Researcher: How can an antibody grip a site made largely of loops, where glycines and asparagines lie among hydrophobic and basic side chains? The target is the S4 RNA-binding domain of Arabidopsis thaliana SVR1, a putative chloroplast pseudouridine synthase.

Target sequence: QRLSKVLAAAGVASRRTSEELIFDGKVTVNGILCNTPQTRVDPSRDIIYVNGNRIPKKLPPKVYFALNKP

Starting Fv: VH: EVQLVESGGGLVQPGGSLRLSCAASGFTVSTNLMNWVRQAPGKGLEWVGQIISNPDSPTTHYAESVKGRFTISRDDSKNSLYLQMNSLKTEDTAVYYCAREDRTSEEPSEYWGQGTTVTVSS VL: DIVMTQTPLSLSVTPGQPASISCKSSQSLNFPGVIPPLNWVLQKPGQSPQRLIYEVSNRASGVPDRFSGSGSGTDFTLKISRVEAEDVGVYYCMQWSNLPTFGQGTKLEIK

Modeller: The structures and binding effects here are computed and would need confirming by experiment. Numbering is sequential along each chain. Antibody residues are marked VH or VL; unmarked residues are the target's.

Researcher: What does VL Phe31Tyr do in CDR-L1?

Modeller: Predicted affinity is essentially unchanged. The phenylalanine only grazes Asn53, and tyrosine finds no steady partner.

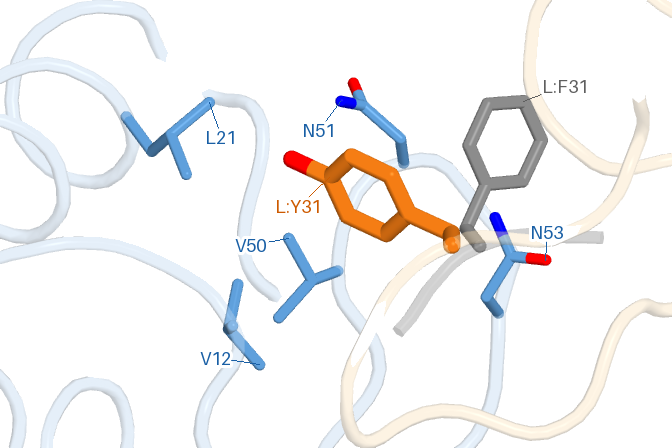
VL Phe31Tyr near Val12 and Asn53, with the old side chain gray, the new orange and target residues blue. Dashes in these pictures mark polar contacts in a single prediction; the text counts only contacts that most of the models share.

Researcher: And VH Arg103Thr with VL Ile35Thr/Ser97Asn?

Modeller: Predicted affinity falls sharply. Originally, VH Arg103 in CDR-H3 lies against Tyr49 and VL Ile35 against Pro56, while their backbones hydrogen-bond to Gly31 and Arg54 respectively. The mutant cannot be placed reliably, so the cause is unresolved.

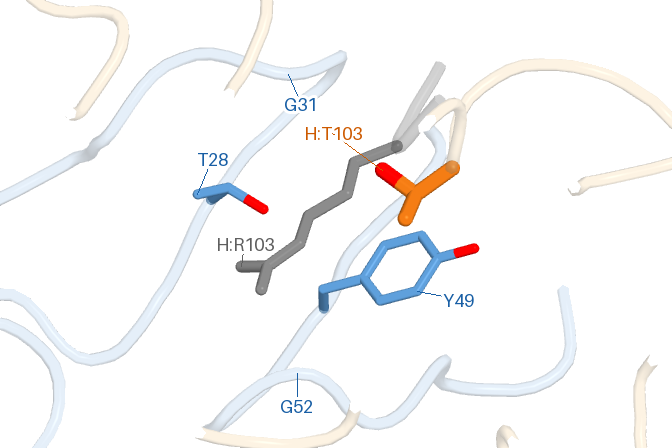
VH Arg103Thr overlaid on the earlier pose, near Gly31 and Tyr49.

Researcher: What about VH Arg103Glu alone?

Modeller: It is predicted to weaken binding greatly, leaving no dependable pose. A shorter, negative side chain probably cannot replace arginine against the aromatic ring of Tyr49.

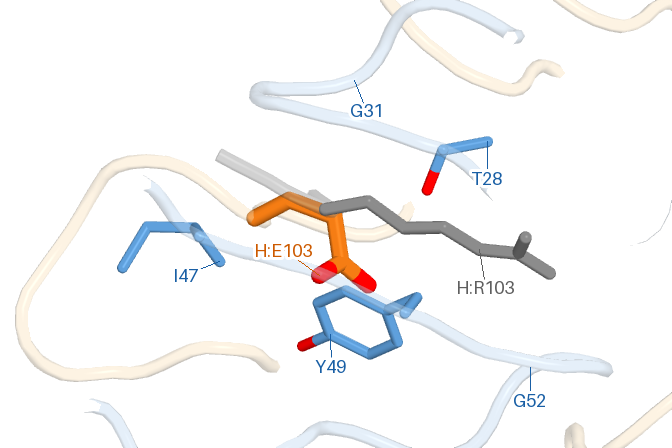
VH Arg103Glu overlaid on the earlier pose, beside Tyr49.

Researcher: How does VL Pro37Ser fare in CDR-L1?

Modeller: Predicted affinity rises, making this the running best. Proline rests against Gly52 and Asn53, whereas serine hydrogen-bonds to the Gly52 backbone through its hydroxyl and to Asn53 through its own backbone. Satisfying this polar loop apparently outweighs a lost contact between VH Ile52 and Thr28.

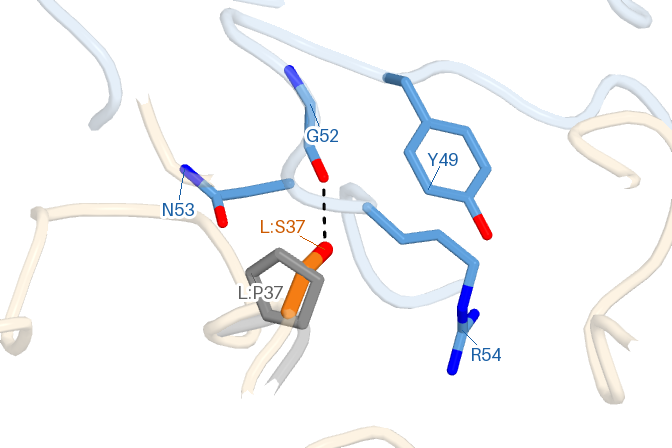
VL Pro37Ser beside Gly52 and Asn53.

Researcher: Carrying that serine forward, what about VH Asn54Ser with VL Pro32Thr/Ile35Val?

Modeller: The modelled interaction holds steady. VH Ser54 still meets Leu33, VL Thr32 settles against Gly11, and VL Val35 preserves the Arg54 backbone bond and Pro56 contact. VH Glu106 loses its Arg54 salt bridge without evident net cost.

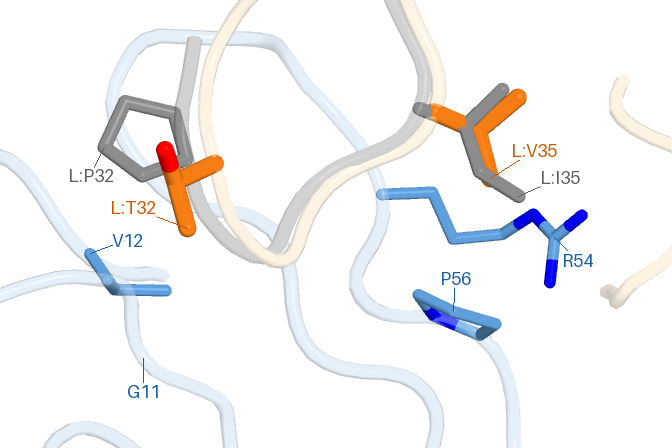
VL Pro32Thr/Ile35Val with Gly11, Arg54 and Pro56.

Researcher: And VH Ser53Tyr/Asp56Leu with VL Ile35Met?

Modeller: Predicted affinity is about the same. CDR-H2 gives up contacts with Leu33, including a backbone bond, but reaches Asn35 and Phe23. VL Met35 keeps Arg54 and Pro56 engaged, so gains and losses may cancel.

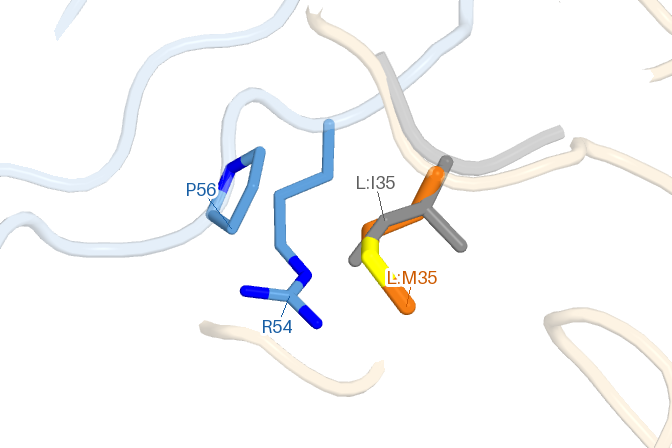
VL Ile35Met beside Arg54 and Pro56.

Researcher: What happens with VL Val34Tyr/Pro36Leu/Ser37Ile?

Modeller: The modelled interaction gets much weaker, with no reliable pose. Isoleucine lacks the hydroxyl that bonds to Gly52, and three larger side chains may crowd the loop around Asn53, though their effects cannot be separated.

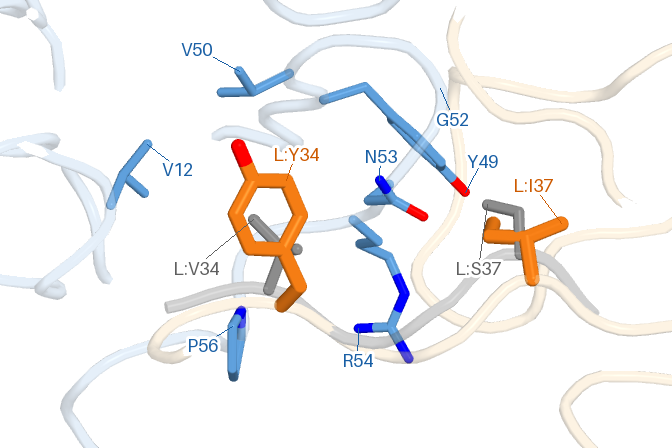
VL Val34Tyr/Ser37Ile near Gly52, Asn53 and Arg54.

Researcher: What about VH Thr31Asn with VL Pro32Phe/Trp96Asn?

Modeller: Predicted affinity hardly moves. VH Asn31 and VL Phe32 make firmer contact with Ile32 and Gly11 respectively, and VL Asn96 gains a backbone bond to Gly52. Losing several Arg54 interactions may offset this.

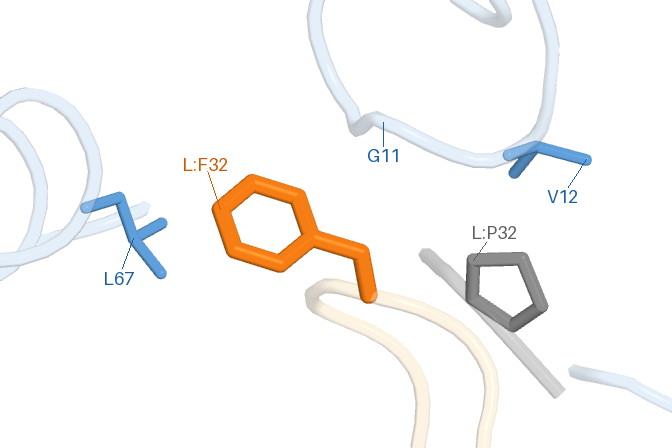
VL Pro32Phe beside Gly11 and Val12.

Researcher: And VL Pro36Ala alone?

Modeller: Predicted binding stays level. Either residue merely brushes Asn53, and although VL Ser37 gains a hydrogen bond there, the running best stands.

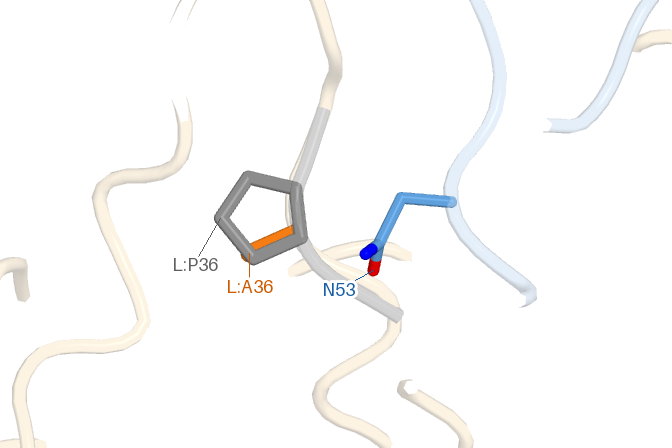
VL Pro36Ala near Asn53.

Researcher: How about VH Arg103Ser/Ser105Val with VL Glu55Tyr?

Modeller: Predicted affinity is far lower, and the mutant's placement is uncertain. It removes both the arginine against Tyr49 and the CDR-L2 carboxylate paired with Arg54; either loss could matter.

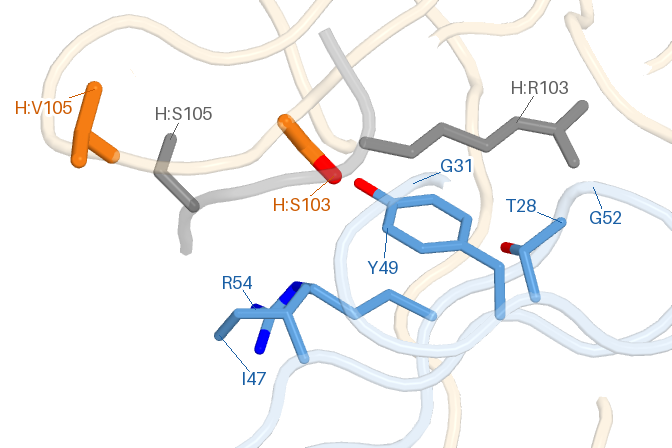
VH Arg103Ser/Ser105Val overlaid on the earlier pose, near Tyr49 and Arg54.

Researcher: What does VH Arg103Lys with VL Pro32Lys/Ile35Leu do?

Modeller: It is predicted to weaken binding. VH Lys103 and VL Leu35 retain their predecessors' contacts, and that lysine adds a bond to Gly52. VH Glu106 loses Arg54, but that also happens in neutral mutants, so the contacts offer no clear explanation.

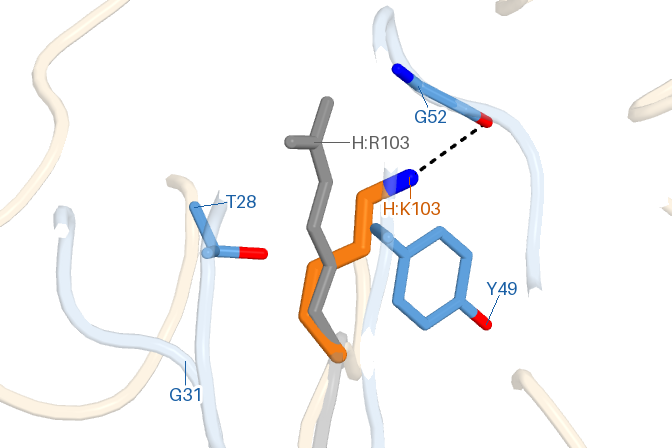
VH Arg103Lys with Gly31, Tyr49 and Gly52.

Researcher: And VH Thr28Pro/Arg103Tyr/Glu106Pro?

Modeller: Predicted affinity falls. VH Tyr103 still meets Tyr49 but lacks the Gly31 backbone bond. VH Pro106 touches Arg54 and Lys57 but cannot form glutamate's salt bridges. Both losses are plausible causes, while VH position 28 stays out of contact.

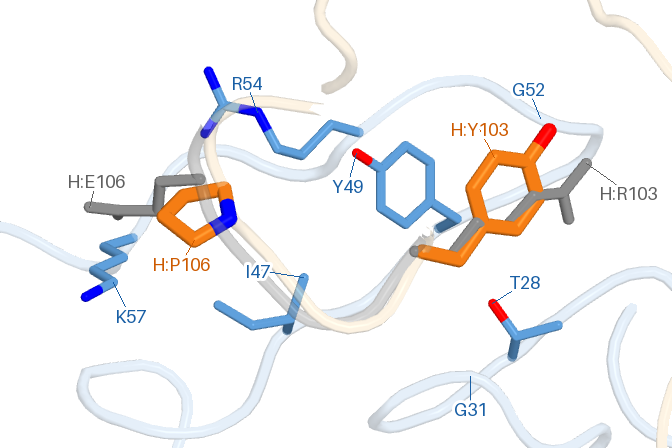
VH Arg103Tyr/Glu106Pro near Tyr49, Arg54 and Lys57.

Researcher: What about VH Asn54Asp with VL Ser97Leu/Asn98Pro?

Modeller: The modelled interaction gets weaker. In the running best, VL Ser97 in CDR-L3 hydrogen-bonds to Asn53; leucine instead leans on Asn51, perhaps a poor exchange at a polar surface. The other two positions keep similar contacts.

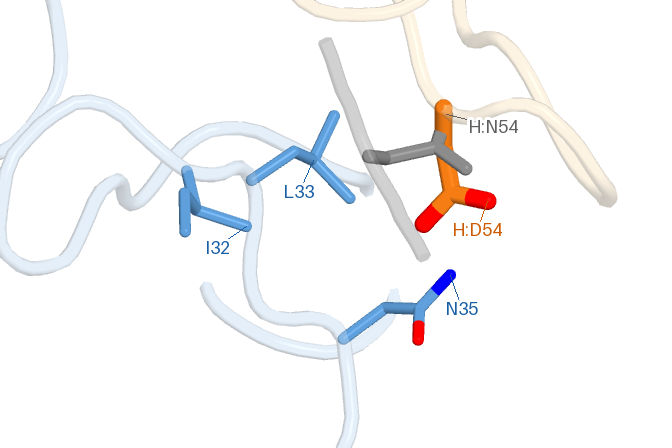
VH Asn54Asp beside Leu33 and Asn35.

Researcher: How does VL Pro32Leu/Gly33Pro/Ser37Gly fare?

Modeller: Predicted affinity is lower. VL Pro33 gains packing against Ala10, Pro56 and Pro60, while VL Leu32 has no steady partner. VL Gly37 keeps the backbone bond to Asn53 but has no hydroxyl for Gly52, which may contribute to the loss.

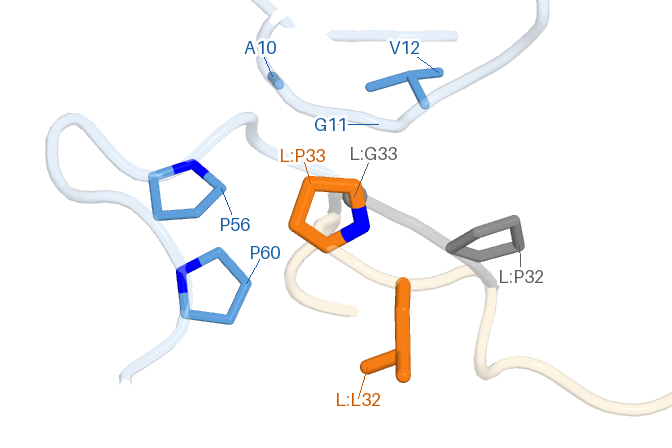
VL Pro32Leu/Gly33Pro near Ala10, Pro56 and Pro60.

Researcher: And VH Thr31Ile with VL Ile35Gln/Ser97Asn?

Modeller: Predicted affinity falls steeply. VH Ile31 stays peripheral and VL Asn97 still bonds to Asn53, but VL Gln35 loses the Arg54 backbone bond and the Pro56 contact. Valine, leucine and methionine keep both, suggesting that the proline ring favors a hydrophobic neighbor.

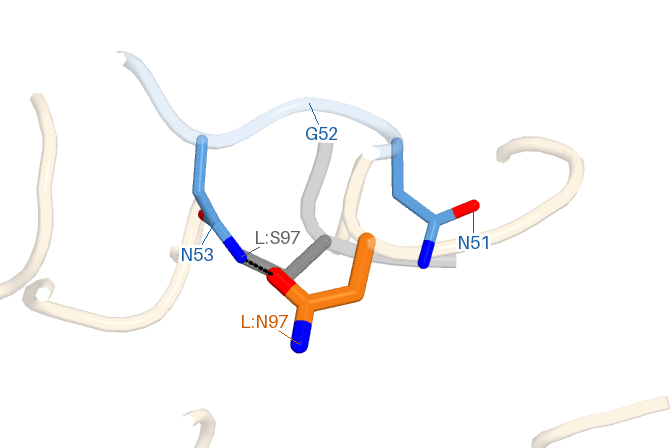
VL Ser97Asn beside Asn51, Gly52 and Asn53.

Researcher: What happens with VL Pro32Val/Val34Thr/Ser97Asp?

Modeller: This mutant is predicted to weaken binding. VL Val32 meets Gly11, but VL Thr34 lets go of Arg54 and VL Asp97 loses the Asn53 hydrogen bond. A looser hold on that loop is a likely reason.

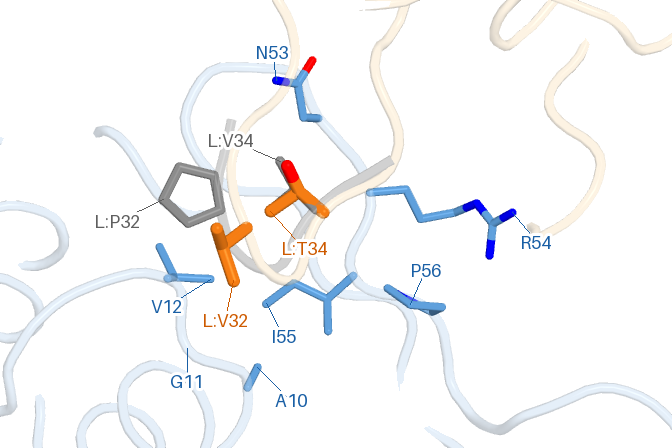
VL Pro32Val/Val34Thr with Gly11, Asn53 and Arg54.

Researcher: What about VH Asn54Gly/Thr104Gln with VL Trp96Ser?

Modeller: The modelled interaction gets stronger, and this becomes the running best. VH Gln104 rests against Asn30, which the shorter threonine only skims. VH Gly54 loosens its contact with Leu33 as VH Pro55 takes it up, and VL position 96 remains marginal. VL Ser37 gains a bond to Asn53, while VH Glu106 loses Arg54. Glutamine's reach may help, but no mutation can be credited alone.

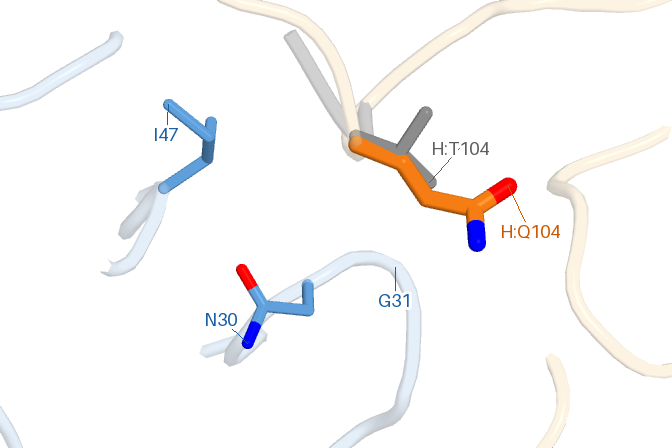
VH Thr104Gln near Asn30, Gly31 and Ile47.

Researcher: On that background, what does VH Ile52Leu/Arg103Leu with VL Ser37Lys do?

Modeller: Predicted affinity is much lower, and no trustworthy pose emerges. The replaced residues contact Leu33, Tyr49 and the loop from Asn51 to Asn53, so several anchors may fail together.

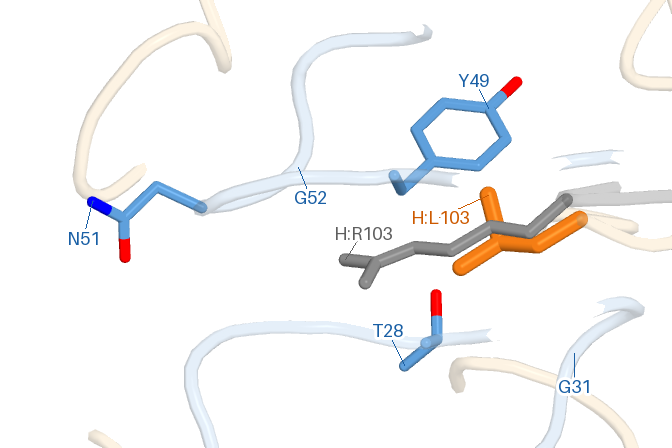
VH Arg103Leu overlaid on the earlier pose, near Tyr49 and Asn51.

Researcher: Which design ranks highest overall?

Modeller: The one carrying VH Asn54Gly/Thr104Gln and VL Pro37Ser/Trp96Ser. Its predicted affinity is far higher than the starting design's, with moderate confidence in the modelled interface.

Its sequence: VH: EVQLVESGGGLVQPGGSLRLSCAASGFTVSTNLMNWVRQAPGKGLEWVGQIISGPDSPTTHYAESVKGRFTISRDDSKNSLYLQMNSLKTEDTAVYYCAREDRQSEEPSEYWGQGTTVTVSS VL: DIVMTQTPLSLSVTPGQPASISCKSSQSLNFPGVIPSLNWVLQKPGQSPQRLIYEVSNRASGVPDRFSGSGSGTDFTLKISRVEAEDVGVYYCMQSSNLPTFGQGTKLEIK

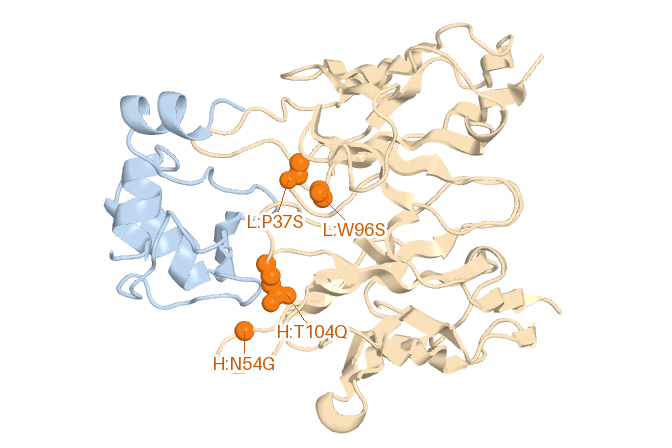
The final complex, with the target pale blue, the antibody pale orange and side chains that differ from the start as orange spheres.

Researcher: What does this target want from a binder?

Modeller: The predictions favor backbone pairing supported by side-chain packing: VH Ser53 with Leu33, VH Arg103 with Gly31, and VL Ile35 with Arg54. They favor arginine at VH 103 against Tyr49, a hydrophobic residue at VL 35 against Pro56, and serine at VL 37 for hydrogen bonds to Gly52 and Asn53. Only the VH 103 and VL 37 preferences rest on single mutations.

Combined mutants more tentatively support valine at VL 34, serine at VL 97, glutamine at VH 104, and glutamates at VL 55 and VH 106 facing Arg54 and Lys57. The predictions argue against replacing VH Arg103, making VL 35 polar, or exchanging the small hydroxyl side chain at VL 37 for a bulky one.